Researcher: The target is an HMA domain-containing protein from Colwelliaceae, possibly just one domain of it: MKVTRTKEITMNRSTASIANKNIQELTIEGACCASCVNKIETALKDINGVNSAEMNFALRSVVVNGDVGSAVLINAIERIGYRARTAARS

The starting design is a 91-residue minibinder: PPYKLSEEQRRKLERLMRILEEIYREYGSEESLREARMGLIGLFVNTPPEEFERNKRIIIRATRQMMEAAGIPEEILDRAERRMRRILLGQ

Here is the predicted structure of the unmutated complex.
């Protein structure tokens, strides 16, 4: 297992712990505008554990990168006045 | 909302609208153009005037996303985004 040790030393502390494992997509229900996009993305980015959040205006969805449960994300969106649900499995 | 547009905002909306109409005439449909026009108007008139500078990049991204959803080719989207950035951001 000597090869495994070398790779682990090089990669295991920094690379694995920095990489985000959770990418989630939420559907936003209702009309959206530029202010809506800004409010939703800002609210999600303010959550501890969220690394990025990008809304797609045309699809009415937001893609969130971070180690945060979907219920927390949905509650944050609902608190600012929008409805959200997890995207259906395709 | 809707908010009154300043003269500057109105001119920028008109310039962006001409870009949309040019592109959708060649690559889109009458229905998709109608939807995109309403979306772009909404992006401008539903933004408080004091937030306009902050929201310019969102308007560019949202407009690109509308065109992408309409099936407009990526090369055309890239050119449109550069034009929109010049109009809204002065780049």
């Amino acid at each position: 297992m000597k090869v495994t040790r070398t790779k682990e030393i090089t990669m295991n502390r920094s690379t694995a712990s920095i990489a985000n494992k959770n990418i989630q997509e939420l559907t936003i229900e209702g009309a959206c505008c530029a202010s809506c996009v800004n409010k939703i993305e800002t609210a999600l980015k303010d959550i501890n554990g969220v690394n990025s959040a990008e809304m797609n205006f045309a699809l009415r969805s937001v893609v969130v990168n971070g180690d945060v449960g979907s219920a927390v994300l949905i509650n944050a969106i609902e608190r600012i006045g929008y409805r959200a649900r997890t995207a259906a499995r395709s | 909302p809707p908010y009154k547009l300043s003269e500057e905002q109105r001119r920028k909306l008109e310039r962006l609208m001409r870009i949309l109409e040019e592109i959708y005439r060649e690559y889109g449909s009458e229905e998709s153009l109608r939807e995109a026009r309403m979306g772009l108007i909404g992006l401008f008139v539903n933004t408080p005037p004091e937030e306009f500078e902050r929201n310019k990049r969102i308007i560019i991204r949202a407009t690109r996303q509308m065109m992408e959803a309409a099936g407009i080719p990526e090369e055309i989207l890239d050119r449109a985004e550069r034009r929109m950035r010049r109009i809204l951001l002065g780049q």

How does it sit?

Modeller: All structures and outcomes here are computed predictions, not measurements. The binder's L43, in helix 2, lies against target C33, A34 and F57, and its loop residue N46 meets C33. Along helix 3, N55 and I58 cover target A34, A62 and M66 flank F57, R61 forms a salt bridge with E41, and Q65 hydrogen-bonds to the target backbone at M55 and F57.

Researcher: What do the binder substitutions L43H, Q65E and M66Y do?

Modeller: They replace two hydrophobic neighbours of target F57 and the backbone-binding glutamine. Predicted affinity falls sharply, and no reliable complex emerges. Glutamate lacks glutamine's hydrogen-bond donor, which may contribute, though any of the three could be responsible.

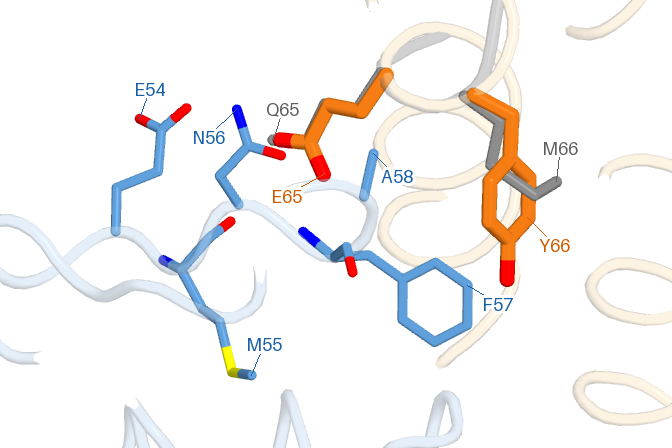
Q65E and M66Y overlaid on the earlier pose near target M55 and F57, with old side chains gray, new ones orange and target residues blue. These views use one predicted model apiece and draw its polar contacts as dashes; only those that persist from model to model count as bonds in the text.

Researcher: And N46T with E51Y?

Modeller: N46 rests against target C33, and E51 grazes S35. This mutant ranks far lower. T46 still meets C33, but Y51 finds no steady partner and binder L43 loses contact with C33. These modest changes don't readily explain the drop.

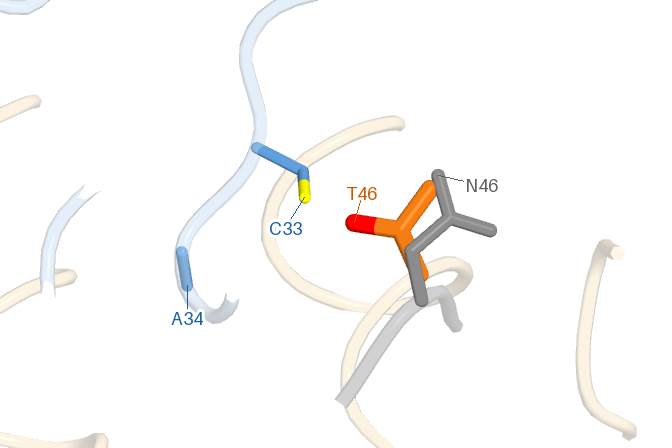
N46T beside target C33 and A34.

Researcher: What about P48R and Q65R?

Modeller: P48 only brushes target S35, while Q65 holds the backbone. The pair is expected to hurt badly, leaving the binder's placement uncertain. Arginine can donate hydrogen bonds, but may be too long to reproduce glutamine's.

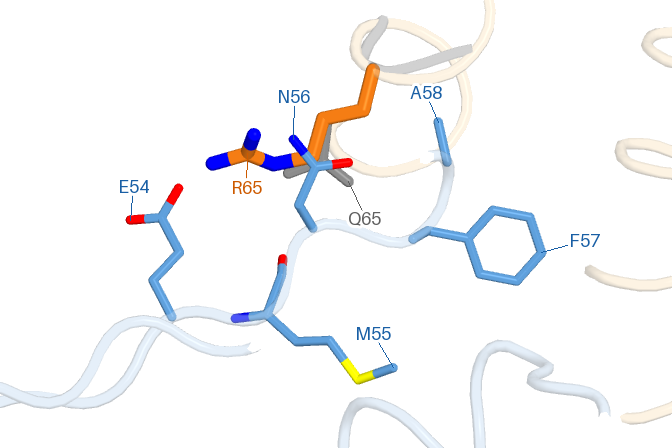
Q65R overlaid on the earlier pose near target M55, N56 and F57.

Researcher: R61E with Q65K?

Modeller: These alter the bridge to target E41 and the backbone bonds. The mutant ranks much lower, with no dependable pose. A glutamate facing the target's acidic E41 and E54 would plausibly be repelled.

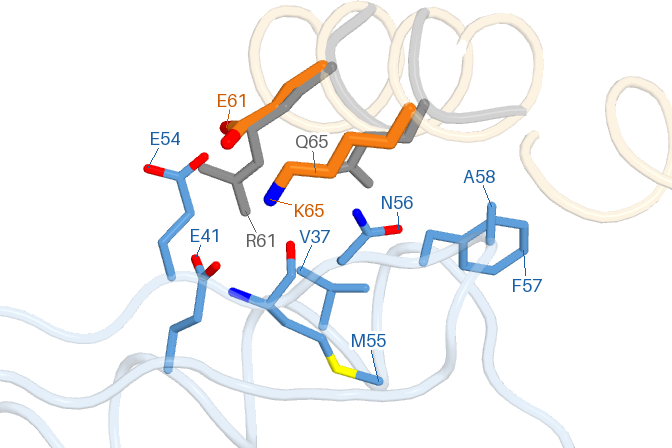
R61E and Q65K overlaid on the earlier pose near target E41, E54 and M55.

Researcher: How do R54Y, R61P and Q65F fare?

Modeller: Binder R54 skims target N38, while R61 and Q65 make the polar links just described. The combination is predicted to be very harmful, and the docking is unresolved. Proline may disrupt helix 3, and phenylalanine's ring cannot replace an amide's hydrogen bonds.

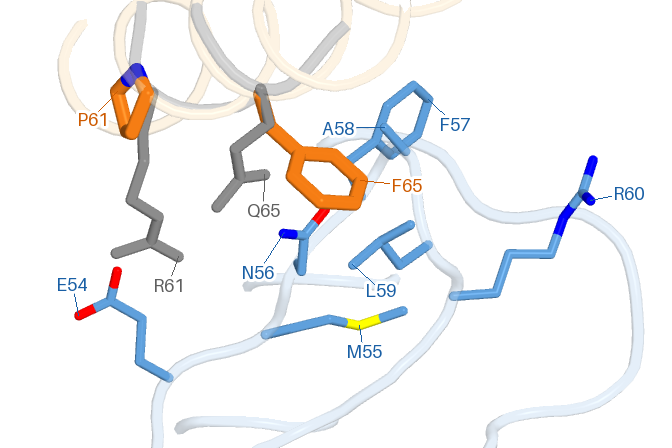
R61P and Q65F overlaid on the earlier pose near target E54, M55 and F57.

Researcher: P48G and A69L?

Modeller: Both old residues are peripheral, P48 by target S35 and A69 by A58. Predicted affinity is about unchanged, so the start remains the working design. L69 reaches target A58 and L59, but binder L43 and N46 release C33, perhaps cancelling the gain.

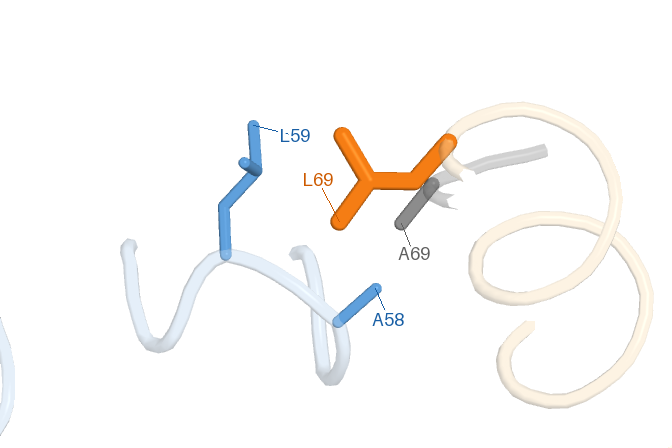
A69L beside target A58 and L59.

Researcher: What of L43I, E51D and M66V?

Modeller: L43 touches target C33, A34 and F57, E51 grazes S35, and M66 meets F57. The set is predicted to be harmless but no better, and isn't kept. I43 retains only F57, D51 hydrogen-bonds to S35, and V66 contacts F57 and A58. Other aliphatic side chains seem acceptable around the target's ring.

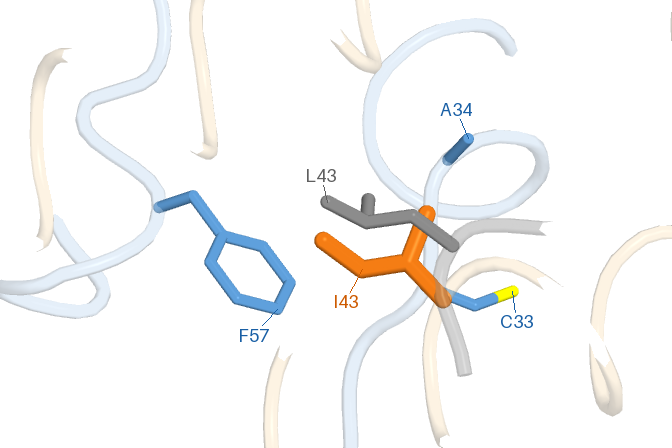
L43I beside target C33, A34 and F57.

Researcher: T47L, P48I and R61L?

Modeller: Loop residues T47 and P48 lightly touch target S35, T47 also A34, and R61 pairs with E41. Predicted affinity falls steeply, with no trustworthy arrangement. Leucine cannot form the salt bridge, though the altered loop could also matter.

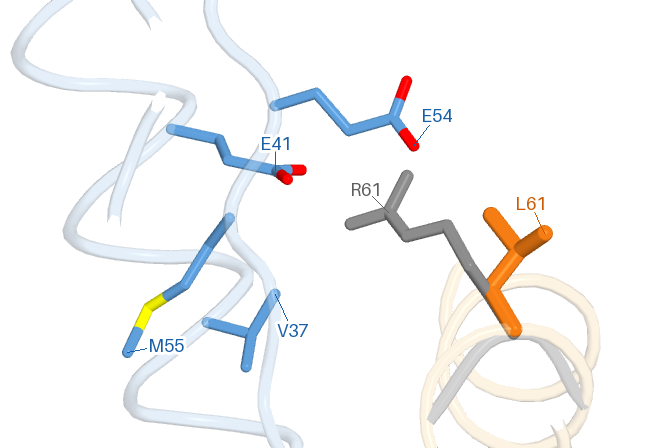
R61L overlaid on the earlier pose near target V37, E41 and E54.

Researcher: G42E with R54E?

Modeller: G42 hardly reaches target C33, and R54 skims N38. This mutant ranks higher and becomes the working design. E42 forms a salt bridge with target R60, while binder E54 stays marginal. The new charge pair is the likelier cause, although neither substitution appears alone.

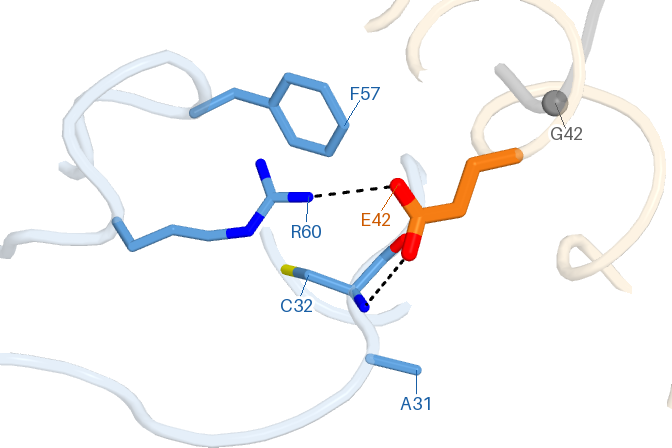
G42E beside target C32, F57 and R60.

Researcher: And T47V with M66I?

Modeller: T47 sits at the fringe of target C33, A34 and S35, and M66 now contacts F57 and A58. Predicted affinity rises, and both are carried forward. V47 settles against C33 as binder N46 withdraws, I66 keeps F57, and binder L43 gains a backbone-to-backbone hydrogen bond with A34. Swapping threonine's hydroxyl for a methyl may suit this nonpolar patch.

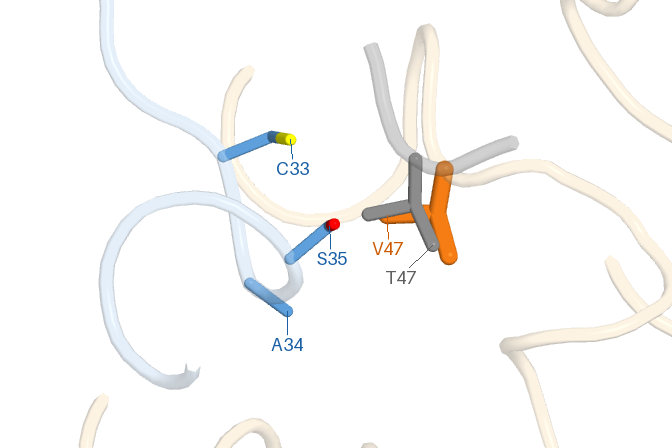
T47V beside target C33, A34 and S35.

Researcher: What happens with L43K, E51W and Q65Y?

Modeller: L43 lies against target A34 and F57, E51 now hydrogen-bonds to S35, and Q65 grips the backbone. These substitutions are expected to hurt greatly, and no clear binding mode remains. They probably put charge into a hydrophobic contact while sacrificing hydrogen bonds.

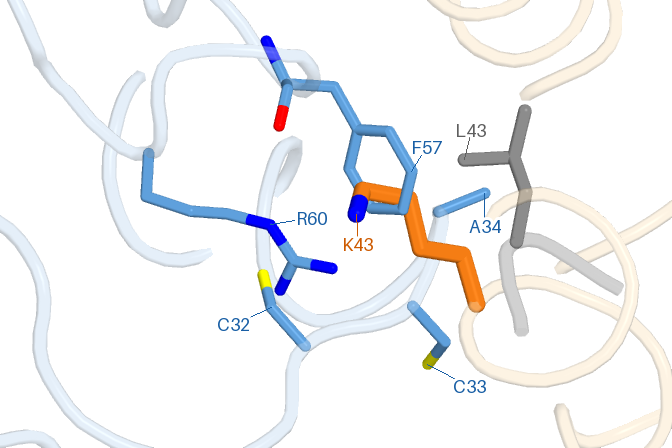
L43K overlaid on the earlier pose near target C33, A34 and F57.

Researcher: E42F, I58L and Q65L?

Modeller: Besides bridging to target R60, E42 now bonds to the C32 backbone and touches F57. I58 covers target A34, V37 and N38, and Q65 bonds to M55 and F57. The mutant ranks far lower and cannot be placed reliably. Losing two polar anchors is a plausible reason.

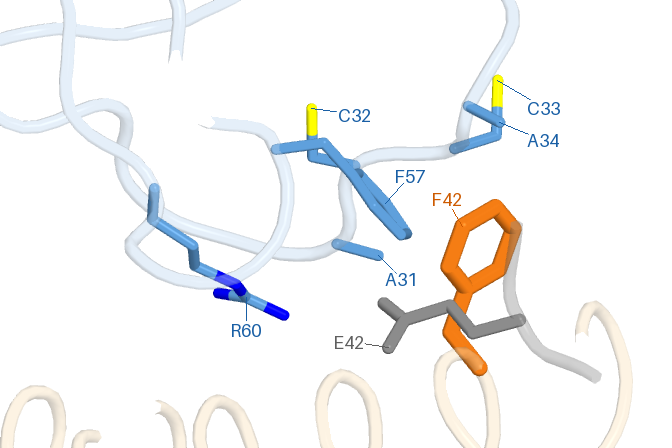
E42F beside target C32, F57 and R60.

Researcher: How about G28A, G39Q and N46G?

Modeller: G28 has no consistent target contact, G39 brushes target F57, and N46 grazes C33. Together they are predicted to be helpful, and all join the working design. A28 still has no partner, Q39 skims F57 and A58, and G46 stays near C33. The contacts don't explain the gain.

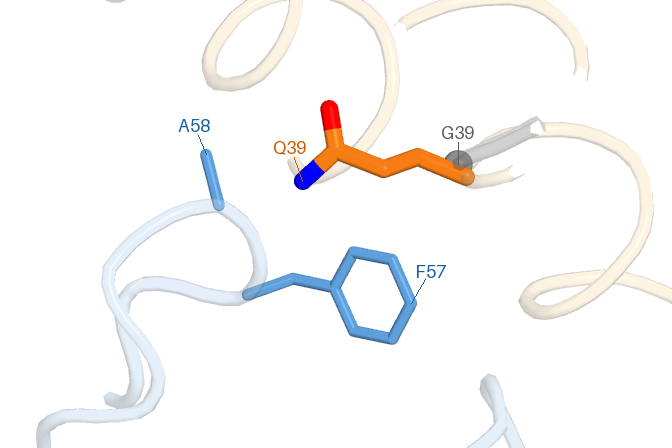
G39Q beside target F57 and A58.

Researcher: G46Y and R61K?

Modeller: G46 is just within reach of target C33, while R61 bridges to E41 and leans on the target's E54. Predicted affinity falls a long way. Y46 contacts target A31 and C33, binder L43 regains C33, and K61 pairs with target E54 instead of E41. The original bridge may matter specifically, or the loop may favor glycine.

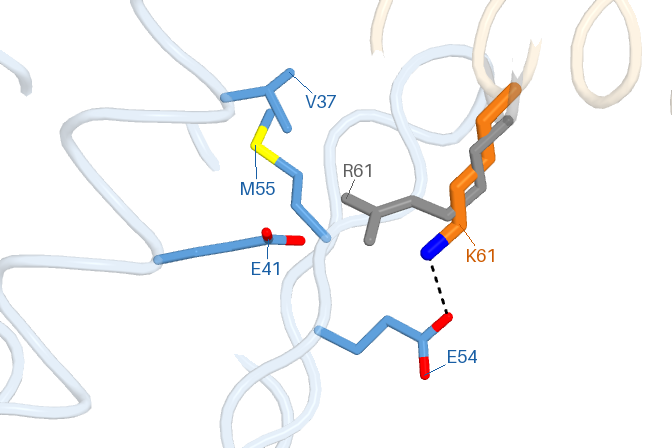
R61K beside target E41 and E54.

Researcher: E42F, V47I and A69W?

Modeller: E42 engages target C32, F57 and R60, V47 covers C33 and A34, and A69 brushes A58. This mutant ranks lower. F42 merely grazes C32 and C33, I47 keeps only A34, and binder I59 loses its contact with A34. W69 reaches target A58 and L59, and binder E54 hydrogen-bonds to N38, but these gains apparently fail to offset the losses.

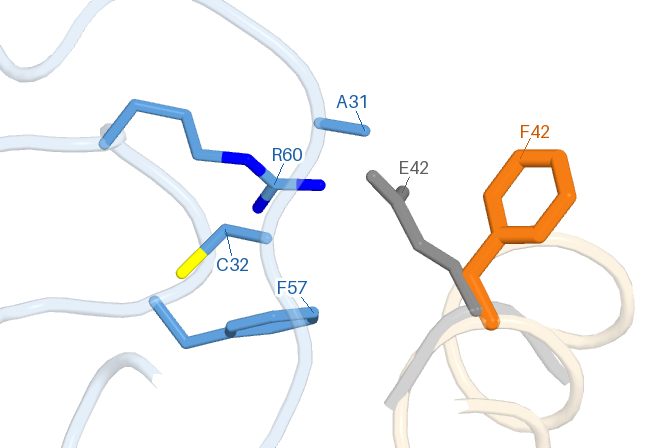
E42F near target A31, C32, F57 and R60.

Researcher: And E42D, I59P and Q65L?

Modeller: E42 links target C32 and R60, I59 rests on A34, and Q65 holds the backbone. The set is predicted to be severely harmful, leaving no credible pose. Aspartate may fall short, proline may distort helix 3, and leucine's side chain cannot hydrogen-bond.

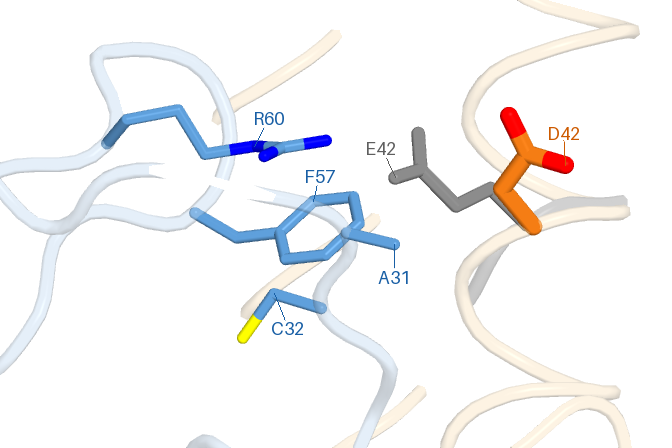
E42D overlaid on the earlier pose near target C32, F57 and R60.

Researcher: Which design comes out best?

Modeller: The one carrying G28A, G39Q, G42E, N46G, T47V, R54E and M66I, which ranks far higher than the start and has a confidently predicted interface: PPYKLSEEQRRKLERLMRILEEIYREYASEESLREARMQLIELFVGVPPEEFEENKRIIIRATRQIMEAAGIPEEILDRAERRMRRILLGQ

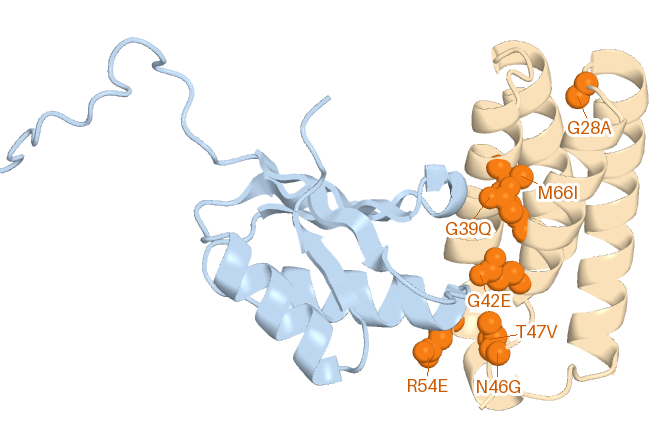
The final complex, with the target pale blue, the binder pale orange and side chains that differ from the start as orange spheres.

Researcher: So what does this target want from a binder?

Modeller: The predictions favor an aliphatic centre with polar anchors around it. Binder L43, A62 and I66 surround target F57, while V47, N55, I58 and I59 cover the patch around target A34. The favored anchors are glutamate at 42 for target R60 and the C32 backbone, arginine at 61 for E41, and glutamine at 65 for the M55 and F57 backbone. Either acidic residue at binder position 51 can bond to target S35.

The predictions argue against prolines in helix 3 and polar or charged residues at 43, and show no net benefit from mutants with extra bulk at 69. Every mutant replacing binder R61 or Q65 ranks far lower, so both are best kept, although neither is ever changed alone.